Biochemist: The target is ferredoxin from Pyrobaculum islandicum: MAELAKYERVVIDQDICISCGACVAACPYQALELDENGKSRLIWEKCKDDFSCVAVCPVKAISKASEATPEAKAKKGWYRFGKSLTPEEQKAFEEWKTKYGITAPPV

The starting binder is a nanobody: EVQLVESGGGLVQPGRSLTLSCAASGFTSSDKYEGWYRQAPGKQRELVAAIYGTLPPYADSVKGRFTISRDNAKNSIYLQMNSLRPEDTALYYCAAYDFSYKKFYWGQGTQVTVSS

Computed backbone of the complex, before any changes:
Amino acid sequence: MAELAKYERVVIDQDICISCGACVAACPYQALELDENGKSRLIWEKCKDDFSCVAVCPVKAISKASEATPEAKAKKGWYRFGKSLTPEEQKAFEEWKTKYGITAPPV
Amino acid sequence: EVQLVESGGGLVQPGRSLTLSCAASGFTSSDKYEGWYRQAPGKQRELVAAIYGTLPPYADSVKGRFTISRDNAKNSIYLQMNSLRPEDTALYYCAAYDFSYKKFYWGQGTQVTVSS
């Protein structure tokens, strides 16, 4: 609902990621996973701006969406939905993409 | 040459404790990410706990029961494992990422078996 619209979330540069798993372990909302290549991936609707993943990343592959580079925001593969979104949630997602300049599609 | 040597594994009953140790040698820099990983039969290797910077991440399944620590004088890291459960049974590995060489180094593993 409107709750999902308030979160900034994170951007993950998978090219920098060293597959250590620290971000997965650190997130209290289980909003991070390792993909099939061992790279960090965000489960979009689960993120609630805890940002422990940013703090623990030893190579700084993860940034707050407001601080991430346009290059990282455009790369494919770093986020997906963990569920089907309702129309209200889909609107929140489109607003999030516009607000933070996210050009990458979800997986 | 870089070496990581784990010790402290064994067979223990549920509810008991173990301390794992990992002695590191051969690193040219003290700036490294270090962690404990584990792999149970038929499962992928997972991070248990790591230490770099100020906030050690822990796997959800071990939070409140396991504690990672470092002794810089002995160039060693430790994993204190309390309230052990059968699902903690796994081969436990010490690992370090050296920022100078941009490479992970792995120990041979030490087996922890939690069973009645």
């Amino acid at each position: 609902m409107a709750e999902l619209a308030k979160y900034e979330r994170v951007v993950i540069d998978q090219d920098i990621c060293i597959s250590c798993g620290a971000c997965v372990a650190a997130c209290p909302y289980q909003a991070l996973e390792l993909d099939e290549n061992g790279k960090s991936r965000l489960i979009w609707e689960k993120c609630k701006d805890d940002f422990s993943c940013v703090a623990v990343c030893p190579v700084k592959a993860i940034s707050k969406a407001s601080e991430a580079t346009p290059e990282a925001k455009a790369k494919k593969g770093w986020y997906r939905f963990g569920k089907s979104l309702t129309p209200e949630e889909q609107k929140a997602f489109e607003e999030w993409k516009t607000k933070y300049g996210i050009t990458a599609p979800p997986v | 040459e870089v070496q990581l040597v784990e010790s402290g594994g064994g067979l223990v009953q549920p509810g008991r404790s173990l301390t794992l140790s990992c002695a590191a040698s051969g690193f040219t820099s003290s700036d490294k990410y270090e962690g404990w990983y584990r792999q149970a039969p038929g499962k992928q290797r997972e991070l248990v706990a790591a230490i770099y910077g100020t906030l050690p991440p822990y796997a959800d399944s071990v939070k409140g029961r396991f504690t990672i620590s470092r002794d810089n004088a002995k160039n060693s890291i430790y994993l204190q494992m309390n309230s052990l459960r059968p699902e903690d049974t796994a081969l436990y590995y010490c690992a370090a990422y050296d920022f100078s060489y941009k490479k992970f180094y792995w120990g041979q593993g030490t087996q922890v078996t939690v069973s009645s």

Where do they meet?

Structural biologist: Everything I say about structures and outcomes comes from computed predictions, not measurements. Numbering is sequential along each chain, with no antibody scheme. The site is largely nonpolar, combining target loop residues such as Ile18, Cys20 and Pro58 with helical Ala22, Ala25, Ala26 and Val56. All three of the nanobody's binding loops, or CDRs, reach it. From its framework, Leu47 covers target Gly21 and Ala22, while Tyr37 hydrogen-bonds to the Cys20 backbone and Asp60 to Gln30.

Biochemist: With that as the working design, what does the substitution Y58I do?

Structural biologist: It ranks slightly lower and is dropped. Tyrosine and isoleucine at this CDR2 position both only graze target Ala25. Binder Tyr33 gains contact with target Ala22, and binder Leu55 with Ser52, so the contacts don't explain the dip.

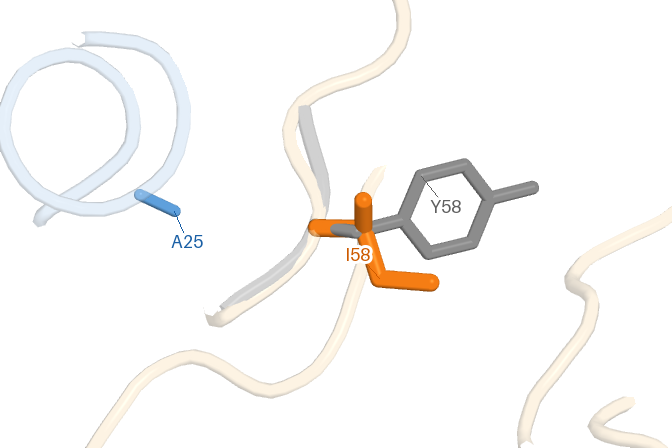
Y58I beside target Ala25, with the old side chain gray, the new one orange and the target blue. These views use one predicted model apiece and draw its polar contacts as dashes; the text follows the consensus of the predictions, so the two can differ.

Biochemist: What about Y52F, Y58M and A59F, all in CDR2?

Structural biologist: The modelled interface deteriorates sharply. Binder Tyr52 originally rests against target Pro58, while Tyr58 and Ala59 skim target Ala25. The variant can't be placed reliably, and no single substitution can be blamed.

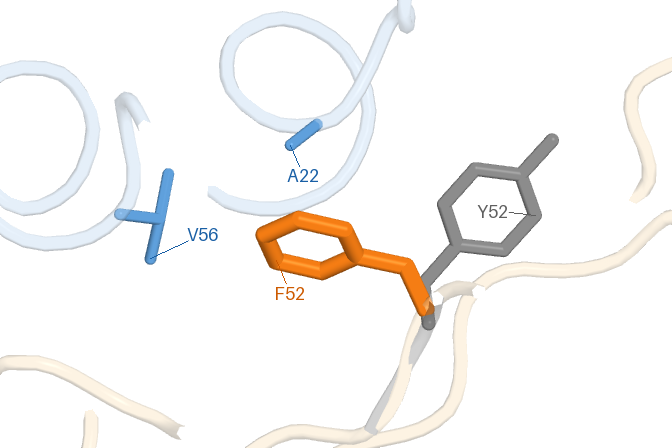
Y52F with target Ala22 and Val56, the old binder overlaid on the new pose.

Biochemist: And Y33A with L55I and P57M?

Structural biologist: That ranks far lower, with no dependable pose. In the working design, CDR1's Tyr33 covers target Cys20 and Pro58. In CDR2, Leu55 brushes target Val56, and Pro57 nestles against that valine and the helical alanines. Losing either ring might remove useful packing.

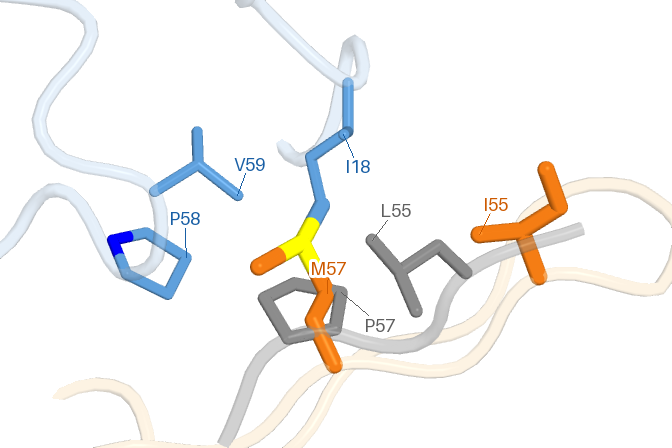
P57M and L55I with target Ile18, Pro58 and Val59, the old binder overlaid on the new pose.

Biochemist: The next step combines P57I, Y58M and F104V.

Structural biologist: It also ranks far lower. Besides changing CDR2, it removes the CDR3 ring lying against target Ile18 and Cys20. Valine may be too short to replace it, but the new contacts are uncertain.

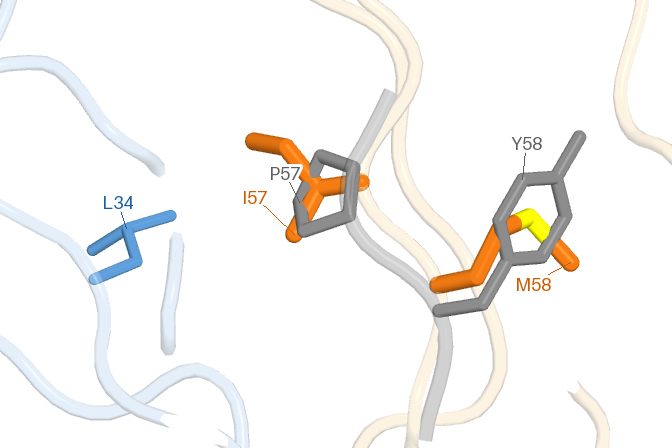
P57I and Y58M with target Leu34, the old binder overlaid on the new pose.

Biochemist: How do Y33W and F99V fare?

Structural biologist: The modelled interface deteriorates, and the placement becomes doubtful. Binder Tyr33 and CDR3's Phe99 both lean on target Pro58, so enlarging one while shrinking the other may spoil the fit around it.

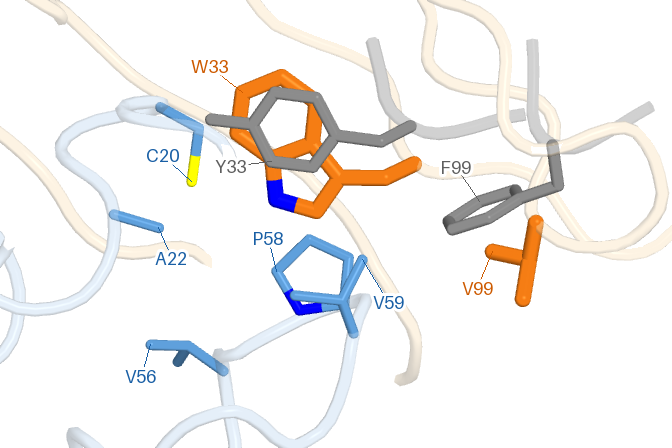
Y33W and F99V with target Cys20, Ala22, Val56, Pro58 and Val59.

Biochemist: What of Y52W, Y58L and F104M?

Structural biologist: The ranking is essentially unchanged, so the working design stays. Trp52 still meets target Pro58, and Leu58 grazes target Ala25. Met104 keeps target Cys20 but loses Ile18. Binder Leu55 settles against target Val56, while Asp60's hydrogen bond disappears. Gains and losses may cancel.

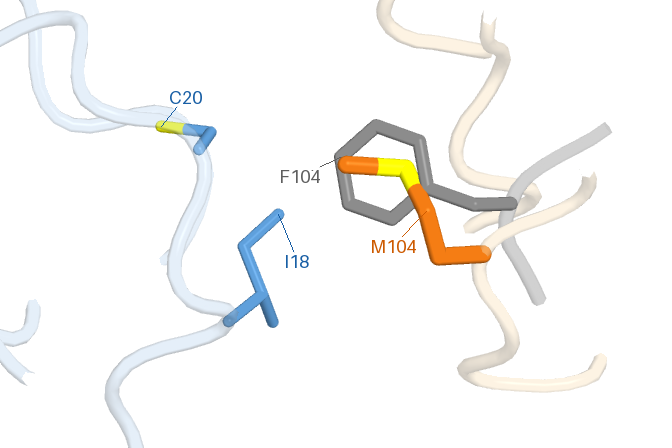
F104M with target Ile18 and Cys20.

Biochemist: And Y33L, Y58M and A59F?

Structural biologist: The variant ranks lower and has no trustworthy pose. Leucine may cover target Cys20 and Pro58 less well than a flat ring. However, Y58M and A59F, near target Ala25, also appeared in an earlier setback.

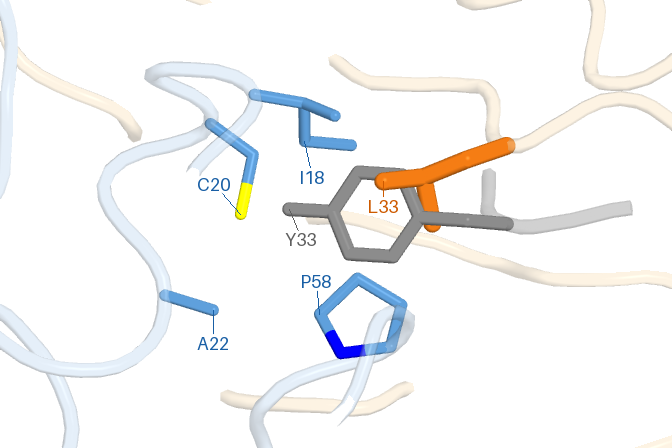
Y33L with target Ile18, Cys20, Ala22 and Pro58.

Biochemist: What happens with P57W and Y97I?

Structural biologist: The modelled interface deteriorates, leaving the new contacts unclear. Tryptophan may be too bulky where proline meets the target's helices, and CDR3 gives up the tyrosine that rests on target Ile18.

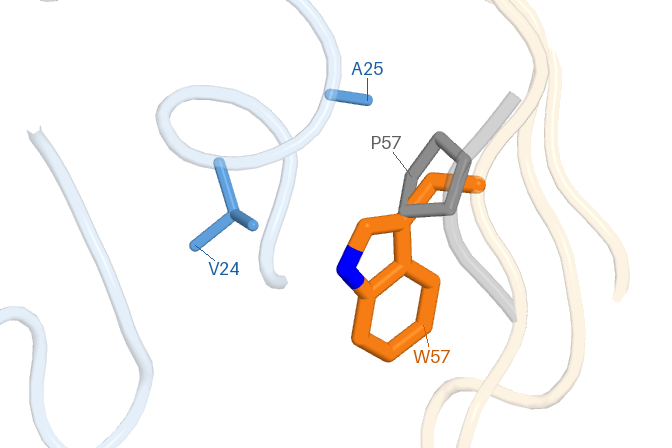
P57W with target Val24 and Ala25, the old binder overlaid on the new pose.

Biochemist: How about G53D, L55I and F104W?

Structural biologist: This ranks far higher and becomes the working design. Where Phe104 lay against target Ile18 and Cys20, Trp104 keeps the Cys20 contact and hydrogen-bonds to the Ile18 backbone, using a ring NH that phenylalanine lacks. Binder Phe99 shifts from target Pro58 to Ile18, and Asp60's bond is lost. Neither Asp53 nor Ile55 in CDR2 touches the target consistently, though this step alone can't apportion credit.

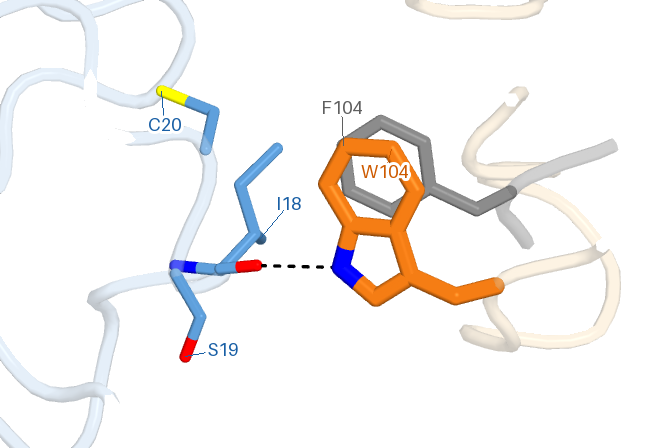
F104W with target Ile18, Ser19 and Cys20.

Biochemist: And Y33F alone?

Structural biologist: The modelled interface improves slightly, and the substitution is kept. The ring stays on target Cys20 and Pro58 but trades Ile18 for Ala22. Binder Phe99 returns from target Ile18 to Pro58, while Trp104 adds packing against Ile18. Shedding the hydroxyl plausibly suits this nonpolar patch.

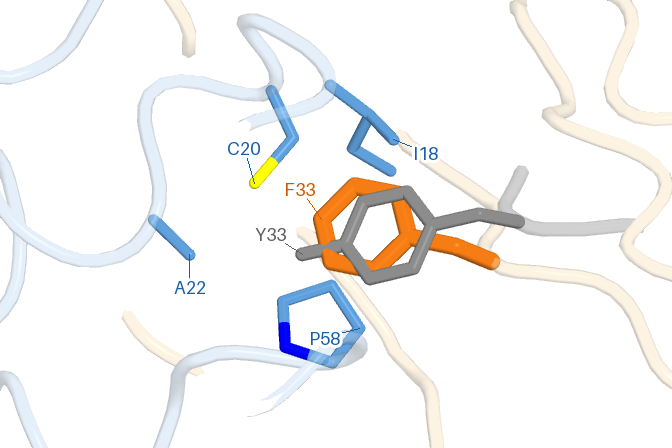
Y33F with target Ile18, Cys20, Ala22 and Pro58.

Biochemist: What do I55P and P57V do?

Structural biologist: Together they rank slightly higher, and both carry forward. Position 55 loses its faint touch on target Val56, while position 57 switches from target Ala22 to Val56. Binder Phe99 also regains target Ile18. Moving the proline may reshape CDR2 helpfully, but neither substitution is tested alone.

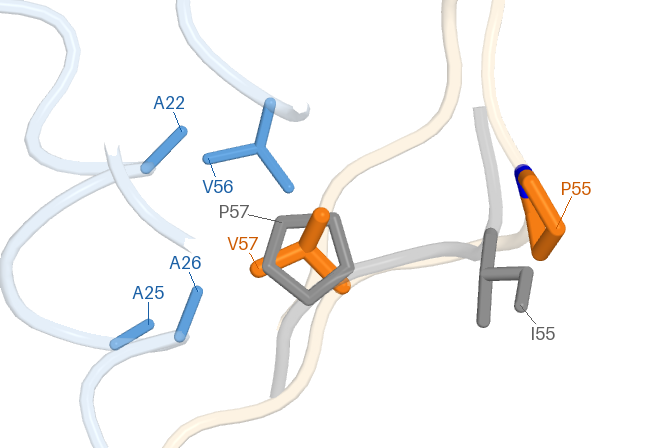
P57V and I55P with target Ala22, Ala25, Ala26 and Val56.

Biochemist: What about W104F?

Structural biologist: It ranks lower, so tryptophan stays. Phenylalanine contacts target Ile18 and Cys20 but can't make the backbone hydrogen bond, and binder Phe99 loses Ile18. This isolates a benefit from Trp104, probably through that bond.

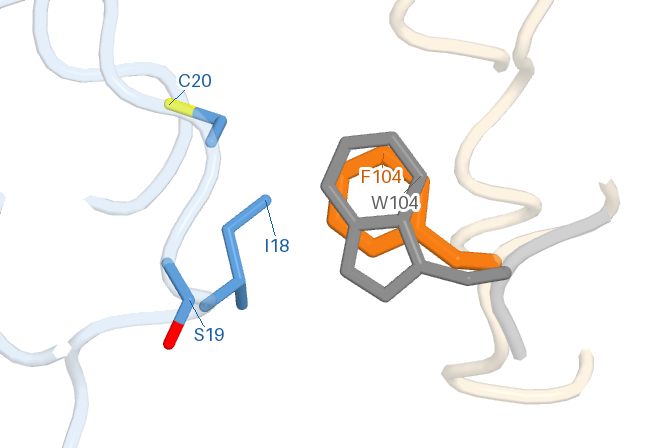
W104F with target Ile18, Ser19 and Cys20.

Biochemist: And F33W with K103E?

Structural biologist: The modelled interface deteriorates. Trp33 retains target Cys20 and Pro58 but loses Ala22, and binder Tyr37 loses its packing against Cys20, suggesting crowding. CDR3 position 103 makes no lasting contact either way, although its charge reversal could matter.

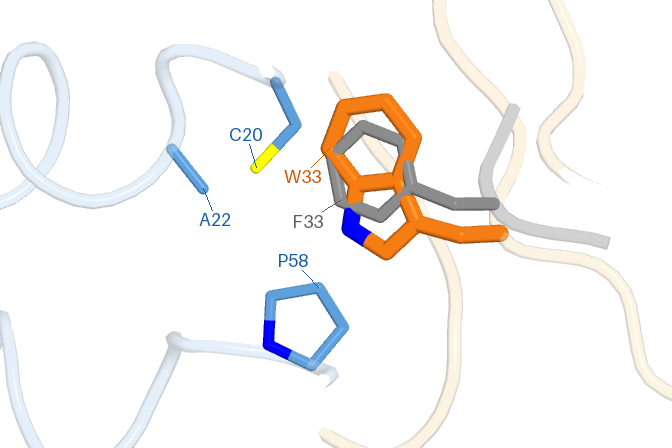
F33W with target Cys20, Ala22 and Pro58.

Biochemist: How do F33W, Y52M and F99T fare?

Structural biologist: They rank lower and are discarded. Trp33 again loses target Ala22, while Met52 preserves contact with target Pro58. Phe99 spans target Ile18, Pro58 and Val59, whereas small, polar threonine only brushes Pro58. Binder Lys63 gains a hydrogen bond to the target's Ala25 backbone, and Tyr97 reaches target Val59, apparently without compensating.

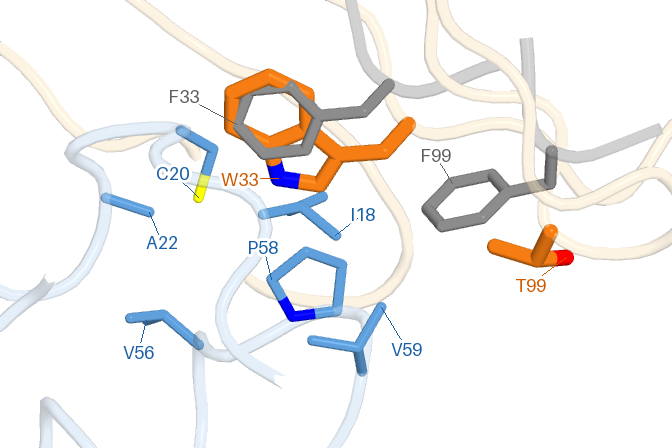
F33W and F99T with target Ile18, Cys20, Ala22, Val56, Pro58 and Val59.

Biochemist: Which design comes out best?

Structural biologist: The one carrying Y33F, G53D, L55P, P57V and F104W. It ranks far higher than the start, with a confidently predicted interface: EVQLVESGGGLVQPGRSLTLSCAASGFTSSDKFEGWYRQAPGKQRELVAAIYDTPPVYADSVKGRFTISRDNAKNSIYLQMNSLRPEDTALYYCAAYDFSYKKWYWGQGTQVTVSS

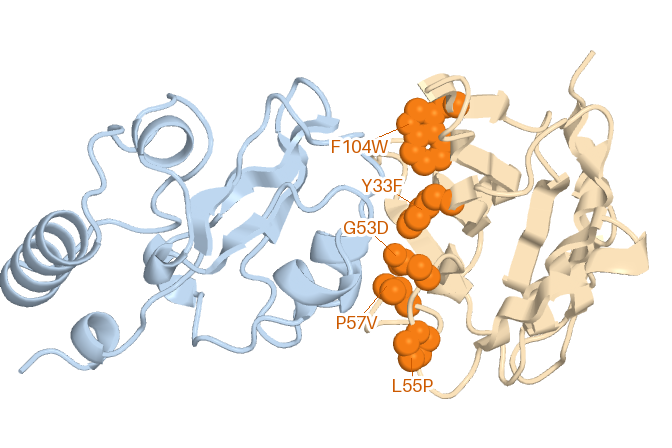
The final complex, with the target pale blue, the binder pale orange and side chains that differ from the start as orange spheres.

Biochemist: So what does this target want from a binder?

Structural biologist: The predictions favor aromatic cover over target Ile18, Cys20 and Pro58, anchored by hydrogen bonds from binder Tyr37 and Trp104 to the target backbone. The best-isolated preferences on the binder are tryptophan over phenylalanine at 104 and, slightly, phenylalanine over tyrosine at 33. Its Tyr52, Tyr97 and Phe99 complete the aromatic surface, while Leu47 and compact Val57 add aliphatic packing.

The predictions argue against tryptophan or nonaromatic residues at 33, large residues at 57 and small ones at 99, although those warnings all come from combined substitutions.